The target is Gp34.63, from Okubovirus.

Target sequence: MTKHLSNPRLTTADNLRAGELIEFRNGYKEKRGFLWRKKKVVKRSLYRVENIKKEYRSPTVRIHLEDYQTGEQRVVTLACEREMYAFVMEEY

Starting nanobody, numbered sequentially along the chain: QLQLVESGGGLVQAGGSMRLSCAASGTGLIIYNGWHRQAPGKQRELVAKIDYGIISYDDSVKGRFTISRDNTKNTVYLQMNSLKVEDTAVYYCAAIVYGPDNKTYWGQGTQVTVSS

Structure prediction before any mutation:
Amino acid sequence: MTKHLSNPRLTTADNLRAGELIEFRNGYKEKRGFLWRKKKVVKRSLYRVENIKKEYRSPTVRIHLEDYQTGEQRVVTLACEREMYAFVMEEY
Amino acid sequence: QLQLVESGGGLVQAGGSMRLSCAASGTGLIIYNGWHRQAPGKQRELVAKIDYGIISYDDSVKGRFTISRDNTKNTVYLQMNSLKVEDTAVYYCAAIVYGPDNKTYWGQGTQVTVSS
């Protein structure tokens, strides 16, 4: 049985939902866009959102993540308005 | 692990339309679907892709070709309209399965021939 990611939901870090998947690139910040392209392959990793914690009036949100493949847990702190794509796992 | 089978190719007159299909079977989380083509004597080139759900096209086909996916049938399509002789090529579907190495799988290819 194959699995697919849903169409991406464009959202902000503080509007992520528990159970959603997000994508980060492993250890790299690449210059994005038309002017720069890296030639080497960068592994893109999926994480399941486990919990979102936002302190009162904080400009940042703490997000508890689980690596989709390894189960390794992480906590990241992101600006609340940081745009990102969120996914849901779909099975058919 | 994953097998891809293209269908739908053939002969068509310039200005015509054709739809290619790519049926997938096997297991895994598919994070990429793409259509590539290779004309005689040329390198294989990307035509259209769905990469983590984000669709993009090569400039030469924008406005004429549409990639889509039907997850209930595990099938990816390429709708080709306003075909040109320059679109003549073997068309291949590709998929990437998420994992340690993000393995790429290819179909066998289907010939598309556009006559004037």
């Amino acid at each position: 049985m194959t699995k697919h990611l849903s169409n991406p939901r464009l959202t902000t870090a503080d509007n992520l939902r528990a159970g959603e998947l997000i994508e980060f690139r492993n250890g790299y910040k690449e210059k994005r866009g038309f002017l720069w392209r890296k030639k080497k392959v960068v592994k893109r990793s999926l994480y399941r959102v486990e919990n979102i914690k936002k302190e009162y009036r904080s400009p940042t949100v703490r997000i508890h993540l689980e690596d989709y493949q390894t189960g390794e847990q992480r906590v990241v702190t992101l600006a609340c308005e940081r745009e990102m794509y969120a996914f849901v796992m779909e099975e058919y | 692990q994953l097998q891809l089978v293209e269908s739908g190719g053939g002969l068509v007159q310039a200005g015509g339309s054709m739809r290619l299909s790519c049926a997938a079977s096997g297991t895994g989380l598919i994070i990429y679907n793409g259509w590539h083509r290779q004309a005689p004597g040329k390198q294989r080139e990307l035509v259209a892709k769905i990469d983590y759900g984000i669709i993009s096209y090569d400039d030469s086909v924008k406005g004429r070709f549409t990639i889509s996916r039907d997850n209930t049938k595990n099938t990816v399509y390429l709708q080709m309209n306003s075909l040109k002789v320059e679109d003549t090529a073997v068309y291949y579907c590709a998929a990437i399965v998420y994992g340690p190495d993000n393995k790429t799988y290819w179909g066998q290819g289907t010939q598309v021939t556009v006559s004037s």

Every structure and outcome here is a computer prediction, not a lab measurement.

## Trial 1: G53I and Y98L

The binder's G53, in CDR2, only grazes target P8. Its Y98, in CDR3, rests against target S45, L46 and Y68 and hydrogen bonds to the L46 backbone. As long as G53I and Y98L are both included, the binder is predicted to underperform the running best, which is still the starting design.

The variant cannot be placed reliably on the target. Leucine lacks tyrosine's ring and hydroxyl, and isoleucine may crowd the glycine site, so either change could be responsible.

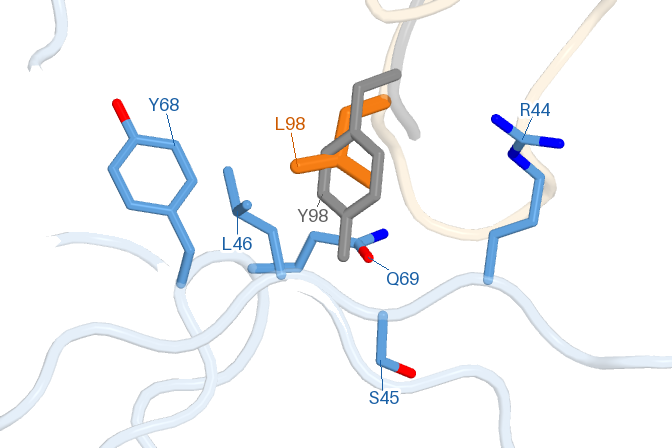
Y98L near target S45, L46 and Y68, with the old side chain in gray, the new one in orange and target residues in blue. Only one of the repeated predictions is pictured each time, with dashes for its possible hydrogen bonds; some don't hold up in repeat predictions, and the text doesn't count them.

## Trial 2: G26Y, I30Y, I31N and G53V

In the binder's CDR1, G26 and I30 form backbone hydrogen bonds with target M1 and K3, respectively, and I30 also leans on T2 and H4. Binder I31 and G53 brush target L5 and P8. With these changes in place, the target is predicted to be engaged far worse than by the running best.

No dependable arrangement emerges. Bulky tyrosines might disrupt the backbone pairing with the target's first strand, though their effect cannot be separated from the other changes.

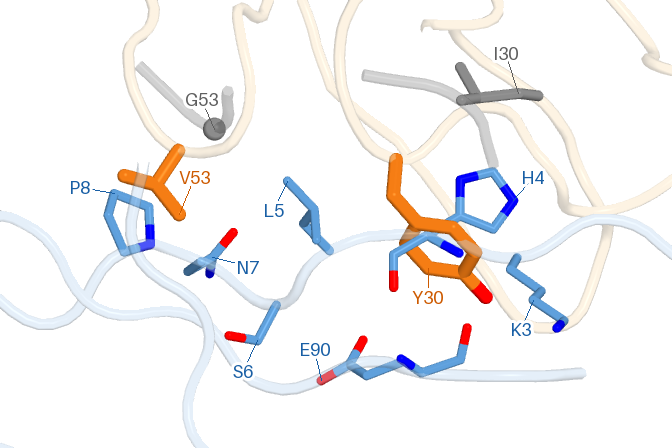
I30Y and G53V, laid onto the earlier design's pose, beside target K3 through P8 and E90.

## Trial 3: G28A and Y98R

Binder G28 pairs its backbone with target K3, while binder Y98 covers the patch around target L46 and Y68. According to the structural model, combining G28A and Y98R sharply decreases binding.

The new contacts are uncertain. A flexible, charged arginine is plausibly a poor substitute for a ring on this partly hydrophobic surface, although the alanine may also contribute.

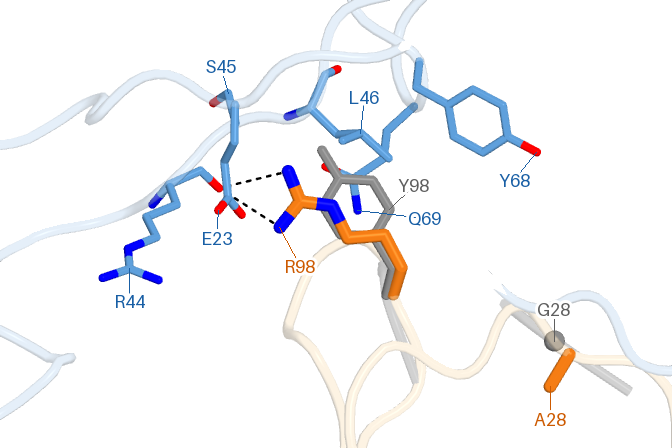
Y98R and G28A, with target residues including R44, L46 and Y68.

## Trial 4: P100A

P100, in the binder's CDR3, sits against target Q69. Against the target, the P100A variant is predicted to perform on par with the running best, and it is not kept.

The alanine only skims target K43 and Q69. Neither proline's rigid ring nor its closer contact seems essential here.

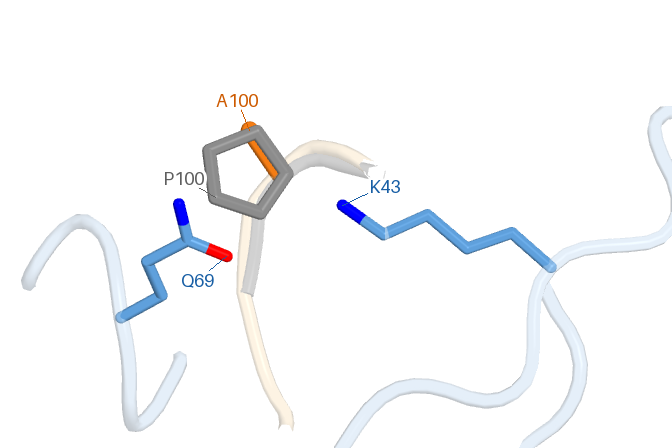
P100A beside target K43 and Q69.

## Trial 5: Y98E

This time the binder's Y98, which lies on target S45, L46 and Y68, changes alone. The prediction for Y98E: a worse binder.

The model finds no convincing way to seat it. Glutamate offers no aromatic surface and, when charged, cannot donate a hydrogen bond, so it probably replaces neither the tyrosine's packing nor its bond to the target backbone.

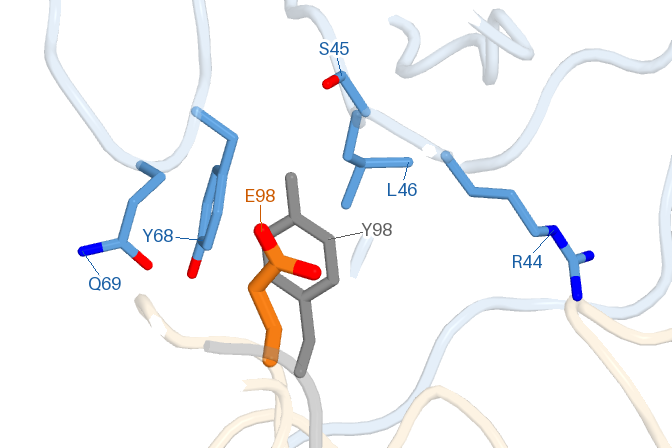
Y98E near target S45, L46 and Y68.

## Trial 6: Y52Q and P100Y

The binder's Y52, in CDR2, nestles among target L5, E23, R44, L46 and F87, and its P100 meets target Q69. Y52Q with P100Y goes down as a predicted regression from the running best.

The binding geometry is unresolved. Glutamine likely fills the space among the target's leucines and phenylalanine less well than a ring does, but a large residue at binder position 100 could also interfere.

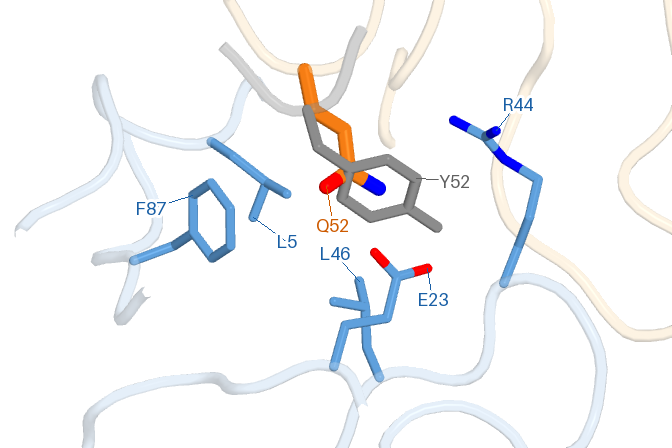
Y52Q among target L5, E23, R44, L46 and F87.

## Trial 7: G28Q

Binder G28 contributes a backbone hydrogen bond to target K3. With G28Q included, the binder is expected to track the running best closely, so glycine stays.

The glutamine just reaches target T2, and the K3 bond disappears. Binder G26 also loses target M1, and binder L29 loses K3 and L5. In exchange, binder I31 and I54 settle against target R44 and P8, respectively, and binder D51 forms a salt bridge with target R25. The gains and losses appear to cancel.

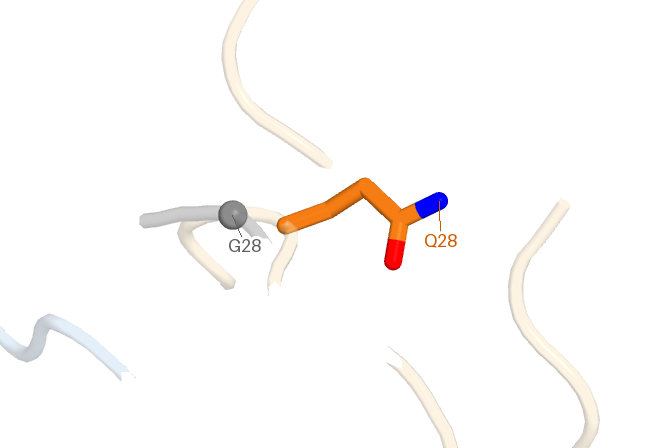
G28Q, with no target residue close enough to be drawn.

## Trial 8: G28A, D51K, Y52H and Y98F

Binder D51 forms a salt bridge with target R44, binder G28 pairs with target K3, and the binder's Y52 and Y98 both touch target L46. With all four changes in place, modelled engagement of the target is far worse than with the running best.

There is no trustworthy pose to inspect. Lysine may repel target R44, histidine offers a smaller, more polar ring, and phenylalanine lacks a hydroxyl for hydrogen bonding. No single change can be blamed.

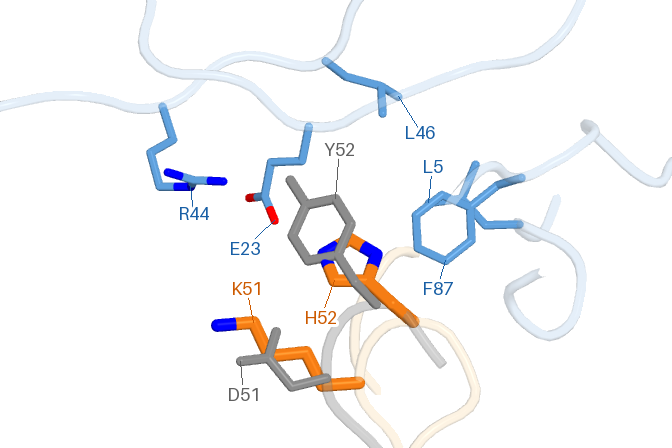
Y52H and D51K near target L5, E23, R44, L46 and F87.

## Trial 9: N33Y

N33, in the binder's CDR1, has no consistent contact with the target. According to the structural model, N33Y greatly increases binding, and this variant becomes the running best.

The tyrosine lies against target H4 and hydrogen bonds to it, apparently spanning a gap that asparagine cannot. Binder G26 gains a backbone bond with target T2, and framework R69 bonds to target N7. Also in the framework, N74 trades its hydrogen bond to target H4 for packing and stops packing against T2, while N71 loses target Y92. The direct hold on H4 is the likeliest source of the gain.

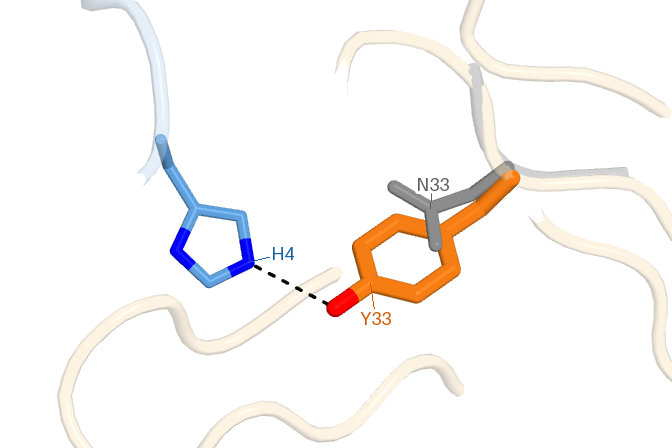
N33Y beside target H4.

## Trial 10: Y33H

The binder's new Y33 supplies both packing and a hydrogen bond at target H4. The Y33H variant is predicted to perform far worse against the target than the running best.

Histidine hardly reaches H4. Binder R69 loses its bond to target N7, and binder N74 reverts to its earlier contacts. A ring alone is evidently not enough, which suggests that tyrosine's length and hydroxyl matter.

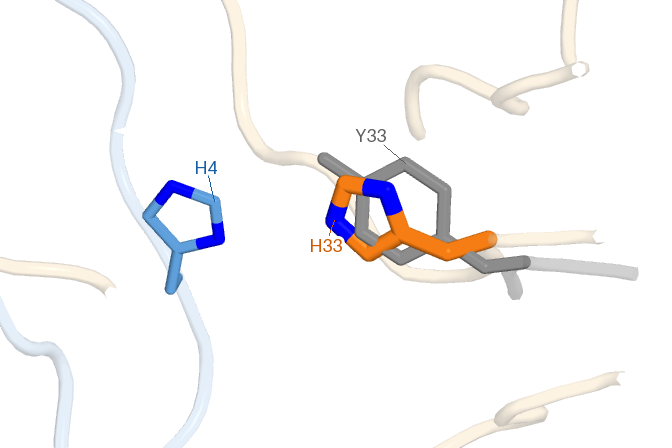
Y33H beside target H4.

## Trial 11: Y52F

Binder Y52 is surrounded by target L5, E23, R44, L46 and F87, and this change removes only its hydroxyl. The computed result for Y52F: essentially no change in binding. The running best keeps its tyrosine.

Phenylalanine retains the same neighbors except L46, so the ring probably does most of the work.

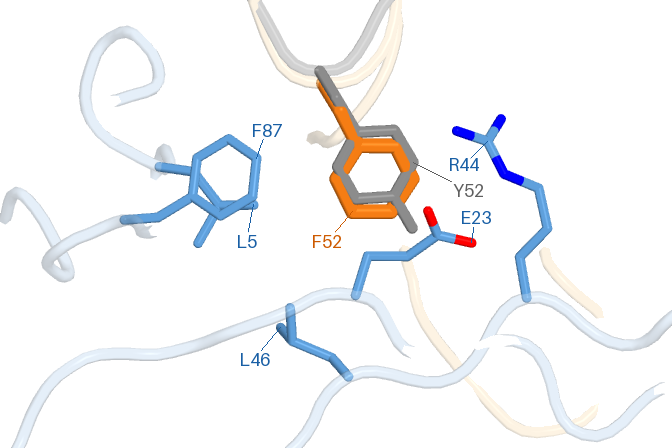
Y52F among target L5, E23, R44, L46 and F87.

## Trial 12: G53R

Binder G53 makes glancing contact with target N7 and P8. G53R registers as a large predicted regression from the running best.

The binder no longer adopts a well-defined position. There may be too little room beside this target loop, or CDR2 may need glycine's backbone freedom. Either would fit the earlier losses in variants carrying isoleucine or valine here.

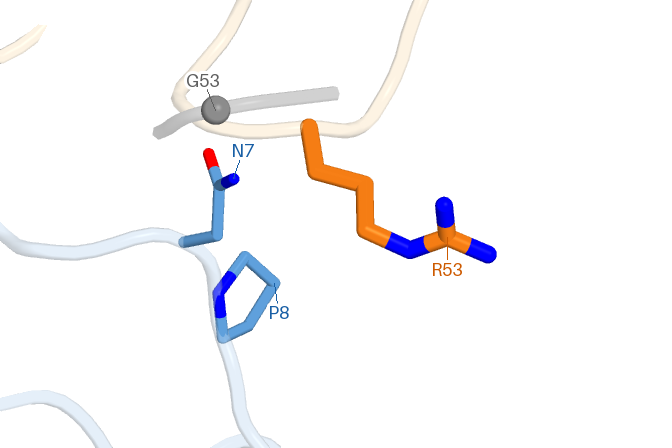
G53R beside target N7 and P8.

## Trial 13: N102D and T104I

In the binder's CDR3, N102 lightly touches target R44, and T104 has no regular partner. With N102D and T104I included, predicted binding stays close to that of the running best, and the pair is not adopted.

Neither new side chain makes lasting contact with the target, which may be why so little changes.

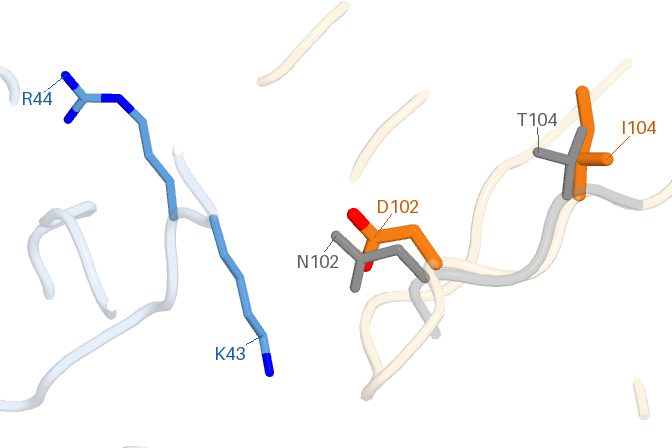
N102D and T104I, with target K43 and R44.

## Trial 14: T27I, I30S, Y98A and D101W

Binder T27 brushes target M1 and T2, and binder I30 lies along T2, K3 and H4. In CDR3, Y98 covers the target's L46 patch, while D101 has no stable contact. With these changes in place, the target is expected to be engaged far worse than by the running best.

The modelled complex is too uncertain to read. Shrinking I30 and Y98 removes packing surface from two binder loops at once, a likely cause, though the other changes may add to it.

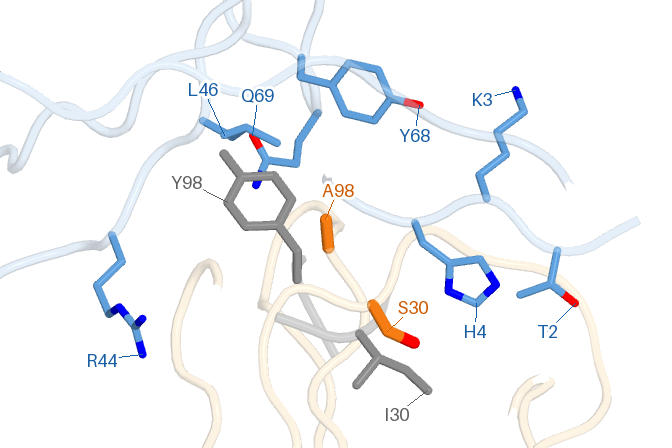
Y98A and I30S, with target residues including T2, H4, L46 and Y68.

## Trial 15: D51E, Y52F, I54E and T104I

In the binder's CDR2, D51 pairs with target R44, Y52 occupies the site around target L5 and F87, and I54 rests on target P8 and Y85. Binder T104 has no steady partner. According to the structural model, these changes together increase binding, and all four enter the running best.

E51 keeps the salt bridge, F52 keeps its neighbors except F87, and I104 still makes no steady contact. E54 sits at the fringe of target R25, R44 and Y85. Extra negative charge near those arginines may help, but the contacts do not clearly explain the gain, and neither glutamate is tested alone.

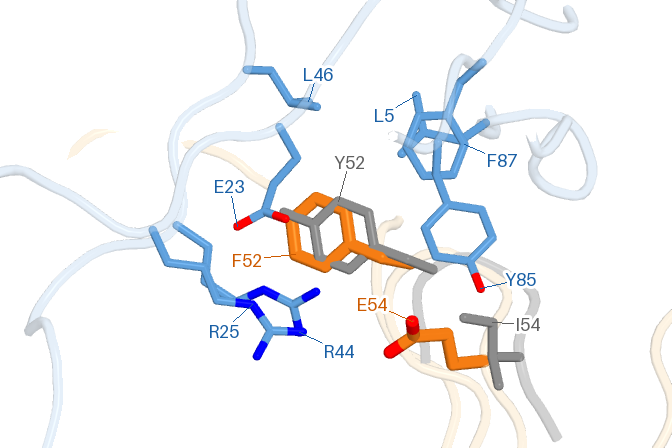
Y52F and I54E, with target residues including L5, R25, R44, Y85 and F87.

## Trial 16: N102D and K103P

Binder N102 now grazes target K43, and binder K103 has no persistent contact. Against the target, the variant with N102D and K103P is predicted to perform better than the running best, and it takes over.

D102 forms salt bridges with target K29 and K43 and lies against K29, while binder Y98 gains packing on K43. P103 has no steady target partner. Since N102D brings no gain in trial 13, context seems to matter: proline may shape the loop, removing the binder's lysine may ease repulsion, or the CDR2 changes may play a part.

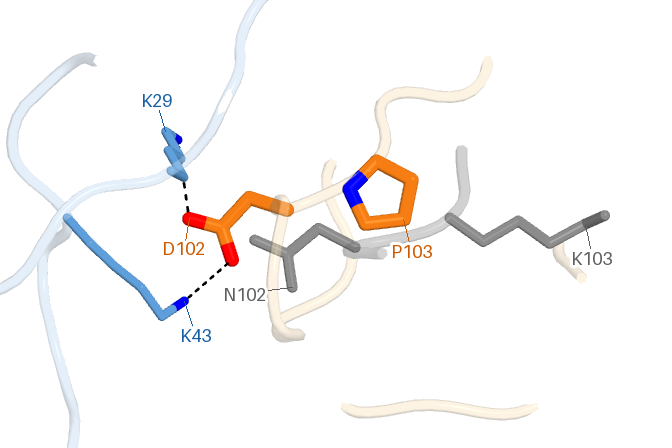
N102D and K103P near target K29 and K43.

## Trial 17: L29K

The binder's L29, in CDR1, is tucked among target K3, H4, L5, Y68 and M89. The prediction for L29K: a far worse binder.

No reliable placement remains. Lysine would put a charge among the largely hydrophobic side chains of L5, Y68 and M89, where giving up its surrounding water is probably costly.

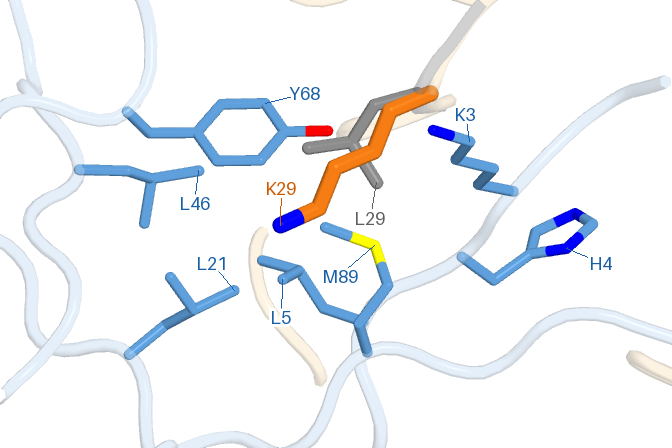
L29K, laid onto the earlier design's pose, among target residues including L5, L46, Y68 and M89.

## Trial 18: D101R and D102W

Binder D101 now hydrogen bonds to the backbone of target E30, and binder D102 pairs with target K29 and K43. D101R with D102W comes out as a large predicted regression from the running best.

The arginine finds no stable partner, and the tryptophan lies on target R44, with the salt bridges gone. Binder Y98 and G99 both lose their hold on target K43, although binder I31 gains contact with target L5. Stripping negative charge from a loop facing lysines is the likely problem, but the two changes are not separated.

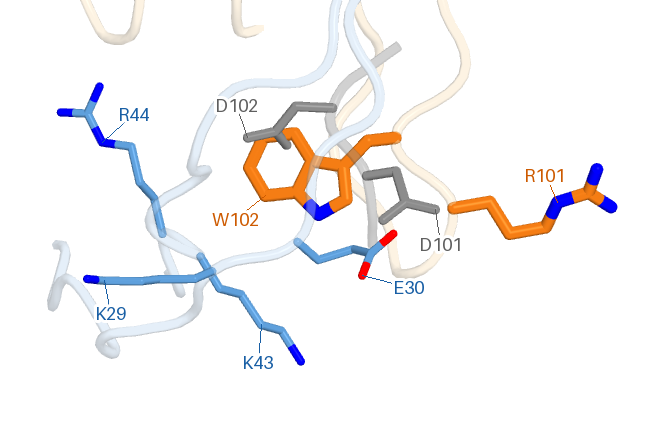
D102W and D101R near target K29, E30, K43 and R44.

## What this target wants

The best design overall comes from trial 16. It carries N33Y, D51E, Y52F, I54E, N102D, K103P and T104I, and is predicted to bind far better than the start, with a confidently modelled interface.

Final sequence: QLQLVESGGGLVQAGGSMRLSCAASGTGLIIYYGWHRQAPGKQRELVAKIEFGEISYDDSVKGRFTISRDNTKNTVYLQMNSLKVEDTAVYYCAAIVYGPDDPIYWGQGTQVTVSS

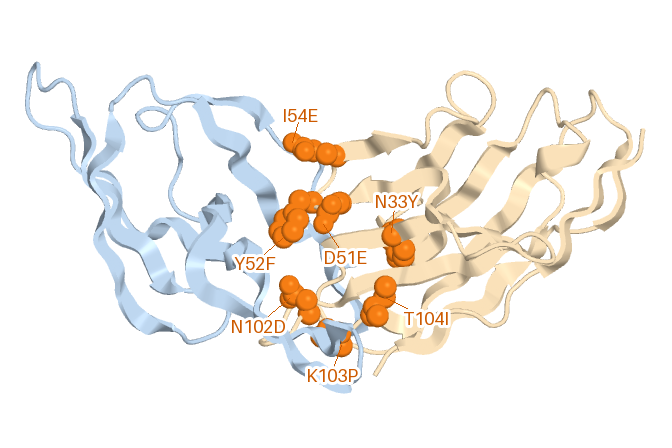
The whole final complex, with the target in pale blue, the binder in pale orange and side chains that differ from the start as orange spheres.

The predictions favor a CDR1 that pairs with the target's first strand, using the backbones of G28 and I30 to hold target K3. Binder position 29 suits a hydrophobic leucine, and tyrosine at 33, reaching target H4, gives the clearest gain from a single change. Framework residues R69, N71, T72 and N74 add support near both ends of the target chain.

They also favor aromatic rings around target L46: tyrosine or phenylalanine at binder position 52, and tyrosine at 98, where it also bonds to the target backbone. Aspartates at 101 and 102, alongside P103, suit the region around target K29 and K43. Glutamates at 51 and 54 belong to a favorable combination, though neither is a steady contact in the final complex.

The changes to avoid, by these predictions, are a charge in place of binder L29 or Y98, a shorter side chain at 33, bulk at G53, and the joint loss of the two CDR3 aspartates.